Nanobody mutations against an ABM domain-containing protein

The target was an ABM domain-containing protein from Actinomycetes.

Target sequence, possibly a single domain: MTFAVVSVHSPRAEHRDAVLDSMQRYSGVARSQPGLVWTGVVDDAGGRFVGIAVWENEDAARRAAPALMAEVGDDPFTTWDEHPIDSLRGLLR

Starting nanobody, numbered sequentially along the chain: QVQLQESGGGLVQPGGSLRLSCAASGSIESFIVLGWYRQDPGKGRELVALILGERLTFYAGSVKGRFTISRDNAKNTVYLEMSSLKPEDTAVYYCNAARLAGRGGNEEFWGQGTQVTVSS

The predicted pose of the binder on its target:
């Protein structure tokens, strides 16, 4: 059963480009990982970005995590974002 | 090989409405991701509306409340209902779909695009 990972960023105005760059780097790594079905970024209302990755199953998402965190895990999101990143993870029906 | 064909674009006045259709040459039940992008000449594509699975929808903030994406599995068609149209909605609209291809792979398909022009 496919597995979705959704992350909501609330970038401070002066850091919007940095957050978007981080999300694009994340997406690039995700596309190279076994089991990725699709990834994209929605420019939501209120200046938020919604990042979405769809995996073939939860194990594929879990296996990709080290490479994804190696790419963006040290990014200073607490400085860049107004709020902690909101995450939603789950099975798609 | 699935083909996607958009239709329903055209010229409309500000405040008007249009319904875009994206007809698939085969079943869309297997598609996990269905979406609409739009693009102005010389610019990158913007993700406008998205369905994940059967019902989970996302919209760009610029269209939220005015556009509605839906899927009709019986007709193998994805729709974009557009209302309260503005000149800044002028773009080529593209249908996009993705599914599992087995063995950890995926398949992604794009339509040819349909022009929407909102003239003042």
């Amino acid at each position: 059963m496919t597995f979705a990972v959704v992350s909501v960023h609330s970038p401070r105005a002066e850091h919007r480009d940095a957050v978007l760059d981080s999300m694009q780097r994340y997406s690039g790594v995700a596309r190279s990982q076994p089991g990725l079905v699709w990834t994209g970024v929605v420019d939501d209302a209120g200046g938020r970005f919604v990042g979405i990755a769809v995996w073939e199953n939860e194990d594929a998402a879990r296996r990709a995590a080290p490479a994804l965190m190696a790419e963006v895990g040290d990014d200073p999101f607490t400085t860049w974002d107004e709020h902690p990143i909101d995450s939603l993870r789950g099975l798609l029906r | 090989q699935v083909q996607l064909q958009e239709s329903g674009g055209g010229l409309v006045q500000p405040g008007g409405s249009l319904r875009l259709s994206c007809a698939a040459s085969g079943s869309i039940e297997s598609f996990i991701v269905l979406g609409w992008y739009r693009q102005d000449p010389g610019k990158g594509r913007e993700l406008v509306a998205l369905i994940l699975g059967e019902r989970l929808t996302f919209y760009a903030g610029s269209v939220k409340g005015r556009f509605t994406i839906s899927r009709d599995n019986a007709k193998n068609t994805v729709y974009l209902e557009m209302s309260s149209l503005k000149p800044e909605d002028t773009a080529v609209y593209y249908c996009n779909a993705a599914r599992l291809a087995g063995r950890g792979g995926n398949e992604e398909f794009w339509g040819q695009g349909t022009q929407v022009t909102v003239s003042s």

All structures and binding effects were computed, and none was checked by experiment.

(1) The predicted effect of p.Val33Leu + p.Phe58Ile on binding, judged against the starting design, was a large reduction. The binder's Val33, in CDR1, had rested against target Trp38 and Val54, while its Phe58, in CDR2, had covered target Val6, Val50 and Ile52. The mutant could not be placed reliably. Both replacements were hydrophobic, so shape probably mattered, though neither could be blamed alone.

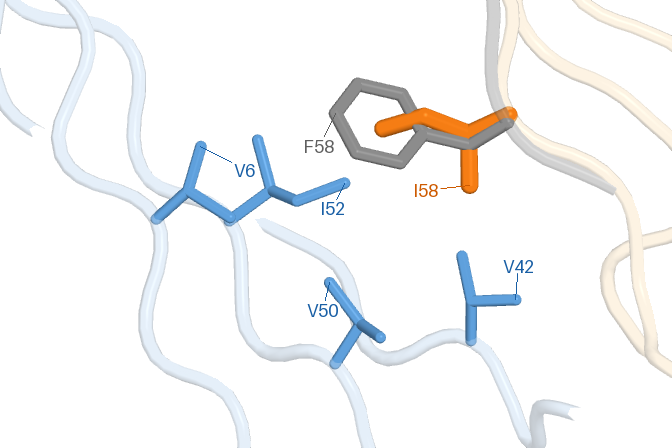
p.Phe58Ile laid onto the earlier pose, with the old side chain gray, the new one orange, and target Val6, Val42, Val50 and Ile52 blue. These views use one predicted model apiece and draw its polar contacts as dashes; the description keeps to bonds found in a majority of the models.

(2) p.Phe58Trp + p.Arg99Trp made predicted binding much weaker than that of the starting design. The binder's Arg99, in CDR3, had only grazed target Val37, and no dependable complex emerged to show the new contacts. An indole may have been too large for the hydrophobic patch that the binder's Phe58 had occupied.

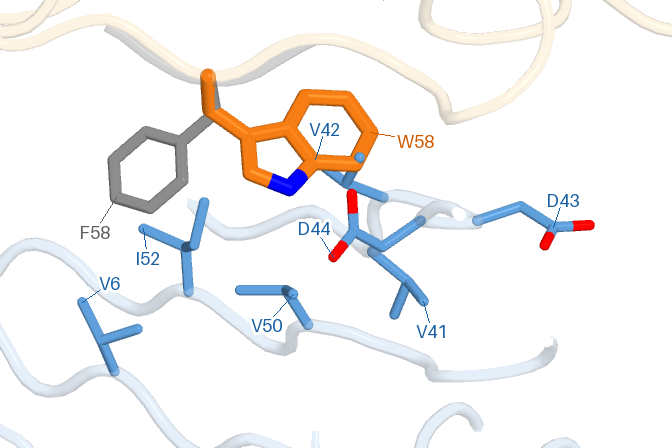
p.Phe58Trp laid onto the earlier pose, with target residues including Val6, Val50 and Ile52.

(3) Upon p.Phe58Tyr + p.Gly104His, the complex was predicted to form far less readily, and the starting design remained the running best. The binder's Gly104, in CDR3, had shared a backbone hydrogen bond with target Gly35. The mutant's placement was uncertain. A hydroxyl facing hydrophobic residues, or a side chain on the glycine, could each have been costly.

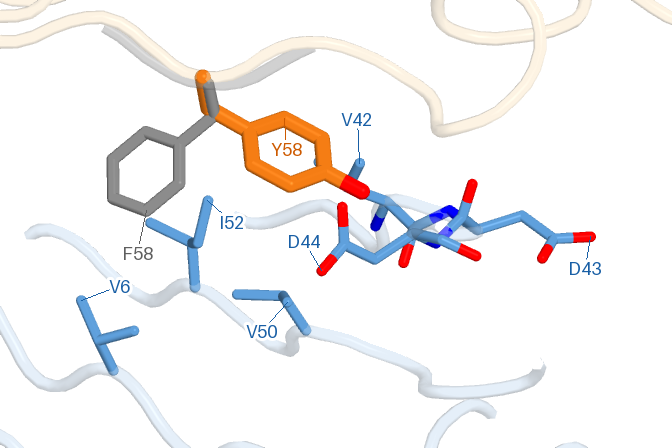
p.Phe58Tyr laid onto the earlier pose, with target residues including Val6, Asp44, Val50 and Ile52.

(4) The computed effect of p.Glu54Asp + p.Arg55Asp, judged against the running best, was an improvement. In the binder's CDR2, Glu54 had merely brushed target Arg93, whereas Asp54 formed a backbone-to-backbone hydrogen bond with it. Binder position 55 had no lasting contact before or after. A more negative loop may have suited the nearby arginine, and both mutations were carried forward.

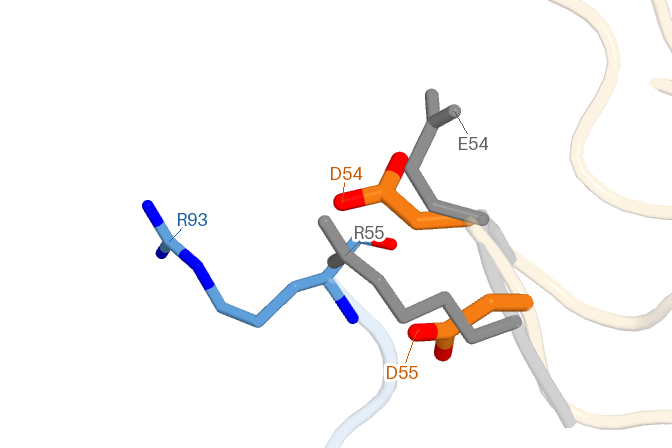
p.Glu54Asp + p.Arg55Asp, shown with target Arg93.

(5) p.Leu50Ile + p.Asp54Glu made modeled binding weaker than that of the running best. The binder's Ile50, in CDR2, lay against target Trp38 as leucine had, and its Glu54 kept the backbone bond to target Arg93. Binder Ile32 and Leu56 even gained contacts with target Val37 and Leu92, respectively, so the contacts did not explain the decline.

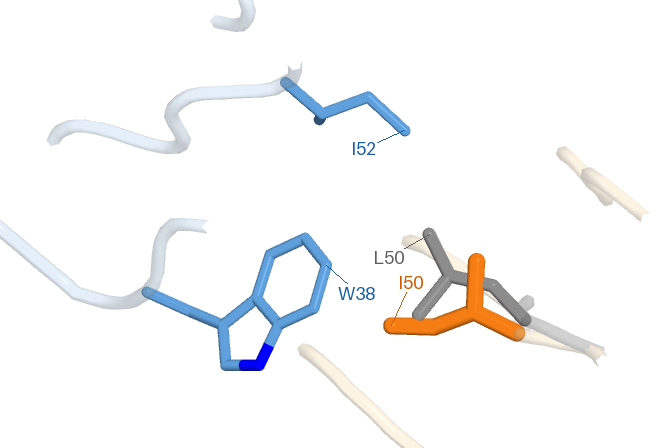
p.Leu50Ile, shown with target Trp38 and Ile52.

(6) Upon p.Val33Ile + p.Gly104Asn, the complex was expected to form far less readily. Binder position 33 still met target Trp38, but the asparagine gave up the light contact that Gly104 had with target Gly35 and Glu56 in the running best. The binder's Leu52 also left target Val54, and its Asp54 lost the bond to target Arg93, suggesting that a disturbance had spread to CDR2.

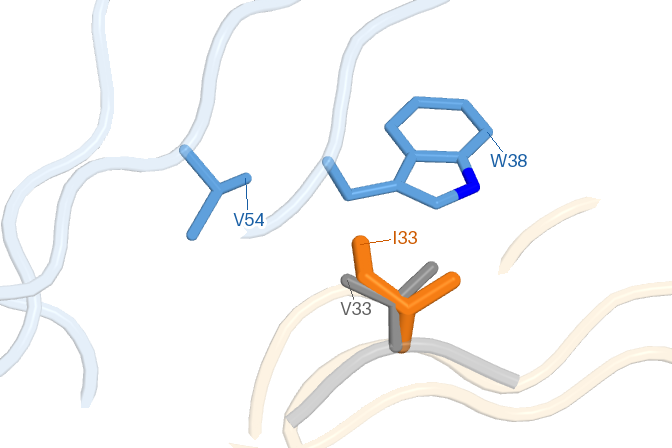
p.Val33Ile, shown with target Trp38 and Val54.

(7) The predicted effect of p.Asp54Glu + p.Gly104Ser, relative to the running best, was a reduction in binding. The binder's Glu54 only skimmed target Arg93, without the backbone bond, and its Ser104 lost glycine's faint contact with target Gly35 and Glu56. Glutamate had kept that bond in mutant 5, so its extra length did not by itself rule the bond out.

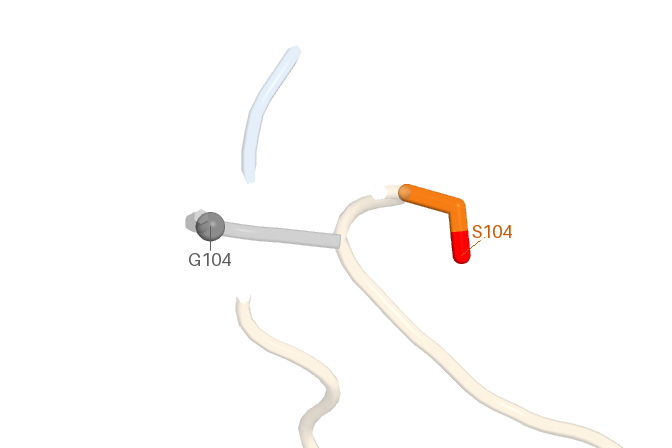
p.Gly104Ser, with the old binder laid onto the new pose and no target residue near enough to draw.

(8) p.Glu29Ser + p.Arg103Pro made predicted binding stronger, and both mutations joined the running best. Binder position 29, in CDR1, had no consistent partner in either form. In CDR3, Arg103 had also lacked one, while Pro103 lightly touched target Glu56. So small a contact hardly explained the gain. Proline may have steadied the loop, but its share was not isolated.

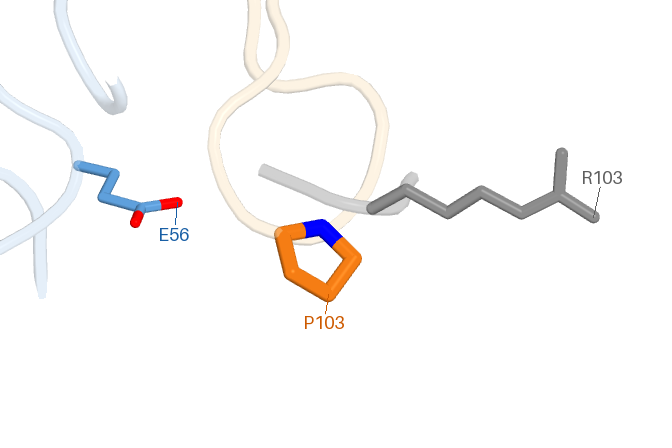
p.Arg103Pro, shown with target Glu56.

(9) Upon p.Ile32Gln, the complex was predicted to form more readily, and this mutant became the running best. The binder's Gln32, in CDR1, sat against target Thr2 just as isoleucine had. Elsewhere, binder Asn96 lost its hydrogen bond to target Trp38, and binder Lys64 came near the similarly charged target Arg48. Neither shift accounted for the gain, although a polar side chain may have better suited the surroundings of that threonine.

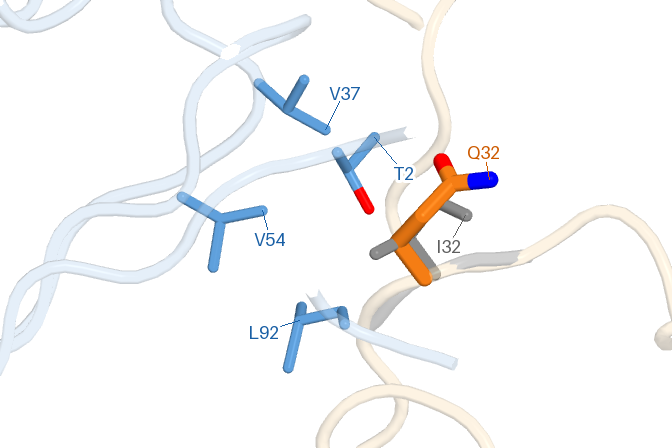
p.Ile32Gln, shown with target Thr2, Val37, Val54 and Leu92.

(10) The modeled effect of p.Gln32Asn + p.Gly104Lys on binding was a large reduction. In the running best, the binder's Gln32 contacted target Thr2, and its Gly104 backbone was hydrogen-bonded to target Gly35 and Glu56. The mutant gave no trustworthy arrangement. The shorter amide might have fallen short of the threonine, or lysine might have distorted CDR3.

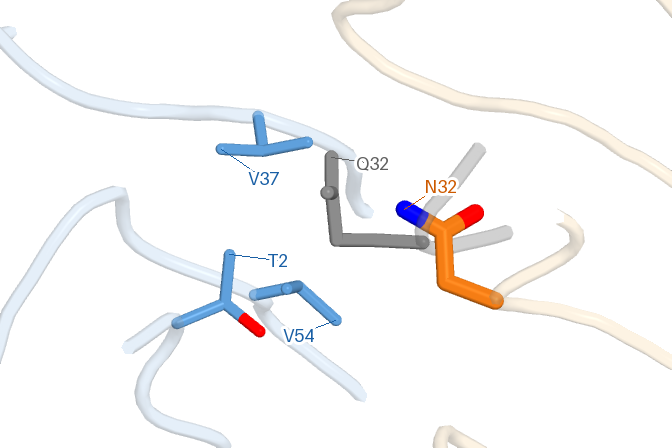
p.Gln32Asn, shown with target Thr2, Val37 and Val54.

(11) p.Ala98Phe + p.Arg99Tyr made computed binding much weaker than that of the running best. In the binder's CDR3, Phe98 kept alanine's contact with target Trp38, while Tyr99 lost arginine's glancing touch on target Val37. Binder Leu47 and Asn106 no longer leaned on target Trp38 and Val37, respectively, and binder Gly104 lost its bond to target Gly35. The added bulk probably displaced these neighbors.

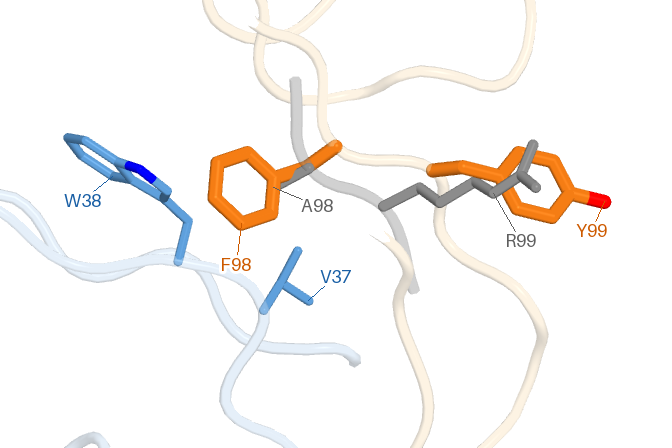
p.Ala98Phe + p.Arg99Tyr, shown with target Val37 and Trp38.

(12) Upon p.Ala98Trp + p.Glu108Ile, the complex was expected to form far less readily. Both CDR3 residues had faced target Trp38 in the running best, Ala98 closely and Glu108 marginally. No reliable binding geometry was found for the mutant, so crowding around the target's tryptophan remained only a plausible explanation.

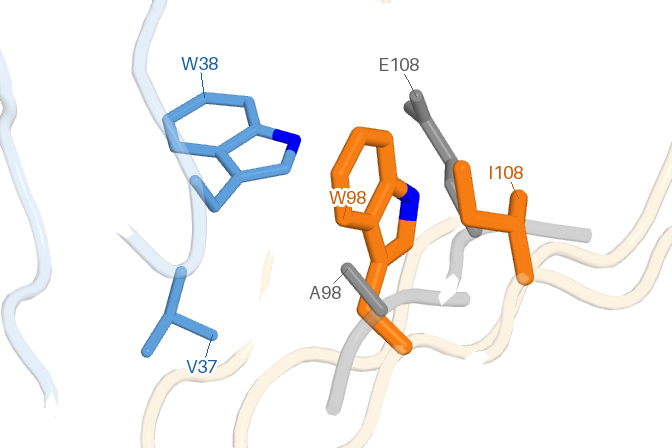
p.Ala98Trp + p.Glu108Ile, shown with target Val37 and Trp38.

(13) The predicted effect of p.Tyr59Lys + p.Arg99Gly, judged against the running best, was a steep reduction. Binder position 59, in CDR2, still grazed target Val42 and Asp44, as position 99 did target Val37. However, the binder's framework Leu47 came away from target Trp38 and Val42, and its Gly104 lost the bond to target Gly35. New hydrogen bonds, from binder Gln32 to target Thr2 and binder Asn106 to the target's Leu36 backbone, apparently failed to compensate.

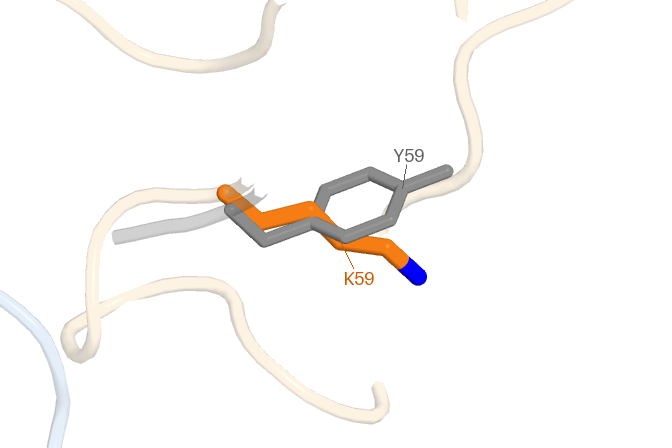
p.Tyr59Lys, with no target residue near enough to draw.

(14) p.Asp54Leu left predicted binding about the same, and the running best kept aspartate. The binder's Leu54 preserved the backbone bond to target Arg93 and also nestled against that residue, while binder Val33 lost contact with target Val54. A negative charge at binder position 54 therefore seemed dispensable, as would suit a bond made by main-chain atoms.

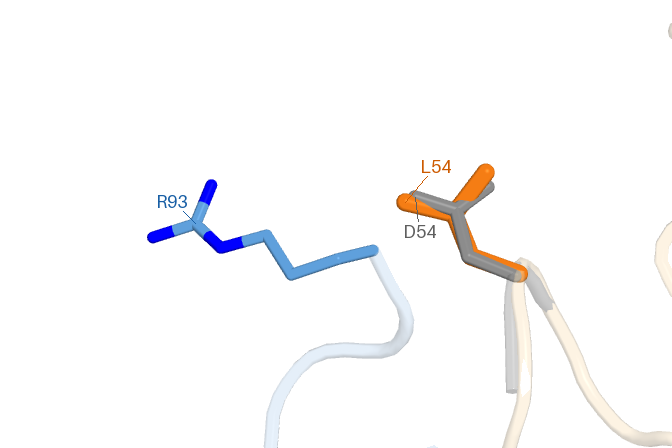
p.Asp54Leu, shown with target Arg93.

(15) Upon p.Leu50Lys + p.Leu100Tyr, the modeled complex formed far less readily. In the running best, the binder's Leu50 lay against target Trp38, and its Leu100, in CDR3, against target Val37 and Glu56. The mutant could not be positioned with any certainty. Burying a charge, or fitting a broad ring into a leucine's space, could have been responsible.

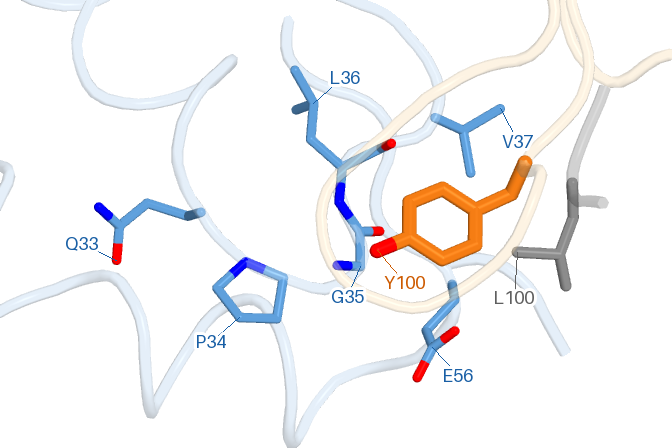
p.Leu100Tyr laid onto the earlier pose, with target Gln33 through Val37 and Glu56.

(16) The computed effect of p.Gly104Pro on binding, judged against the running best, was a large reduction. The binder's backbone bonds to target Gly35 and Glu56 vanished, although its Asn96 regained a bond to target Trp38 and its Leu100 reached target Thr2. Proline lacks an amide hydrogen and restricts the backbone. Since every other replacement here had also accompanied a decline, the loop probably depended on glycine's small size or flexibility.

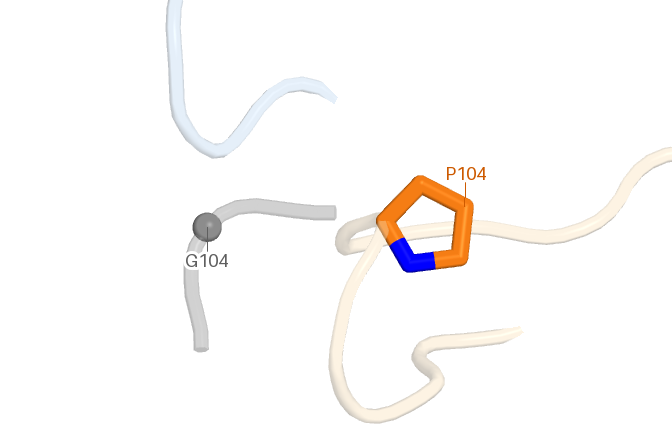
p.Gly104Pro, with the old binder laid onto the new pose and no target residue near enough to draw.

(17) p.Tyr59Ala + p.Ala98Trp made predicted binding weaker than that of the running best. The binder's Ala59 still brushed target Val42 and Asp44, and its Trp98 met target Trp38 as alanine had. As in mutant 11, binder Leu47 and Asn106 lost their packing with target Trp38 and Val37, and binder Gly104 its bond to target Gly35. The repetition suggested crowding by a large ring at position 98, though that change was never tested alone.

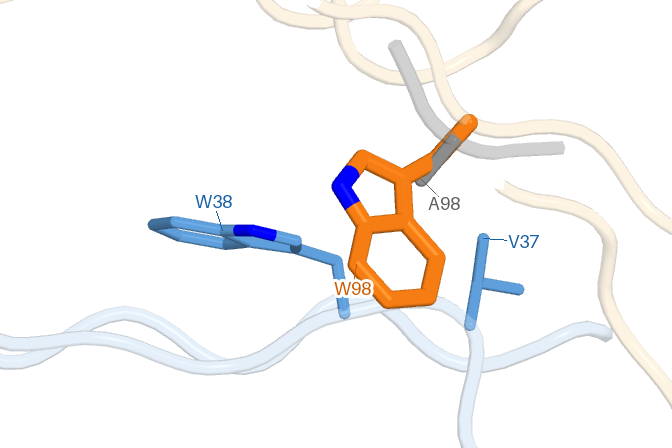
p.Ala98Trp, shown with target Val37 and Trp38.

The best design overall was mutant 9, carrying p.Glu29Ser + p.Ile32Gln + p.Glu54Asp + p.Arg55Asp + p.Arg103Pro. Its predicted binding was far better than that of the starting nanobody, and its interface was modeled with confidence.

Final sequence: QVQLQESGGGLVQPGGSLRLSCAASGSISSFQVLGWYRQDPGKGRELVALILGDDLTFYAGSVKGRFTISRDNAKNTVYLEMSSLKPEDTAVYYCNAARLAGPGGNEEFWGQGTQVTVSS

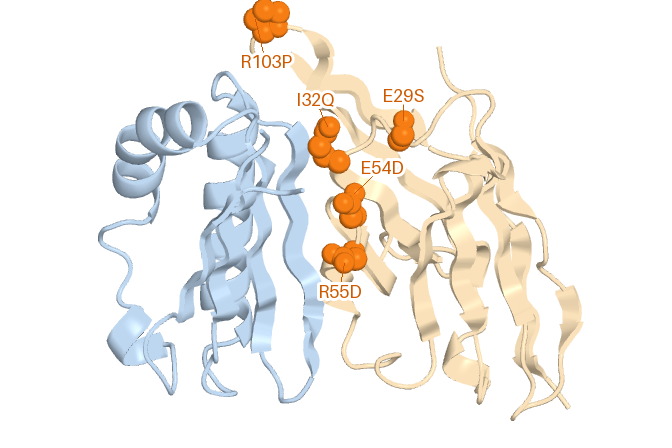
The final complex, with the target pale blue, the binder pale orange and the side chains that differ from the start as orange spheres.

The predictions favored a closely fitted hydrophobic surface against the target's strands. The binder's aliphatic Val33, Leu47 and Leu50 and its small Ala98 surrounded target Trp38, and its aromatic Phe58 covered target Val6, Val50 and Ile52. Binder Leu52 met target Val54 and Leu92, while binder Leu100 met target Val37 and Glu56.

Around this core, the favored design relied on backbone hydrogen bonds from binder Asp54, Gly61 and Gly104 to target Arg93, Asp43 and Gly35, respectively. Binder Asn106 bonded to the target's Val37 backbone, and binder Lys64 formed a salt bridge with target Asp44. The predicted gains came at the binder's margins, from glutamine at 32, aspartates together at 54 and 55, and serine at 29 paired with proline at 103.

The predictions argued against replacing the binder's Gly104, most directly with proline. They also disfavored mutants that enlarged its Val33 or Ala98, or exchanged its Leu50, Phe58, Tyr59, Arg99 or Leu100, although that evidence came entirely from paired mutations. On balance, they favored preserving the hydrophobic core and the CDR3 glycine while adjusting the loop residues around them.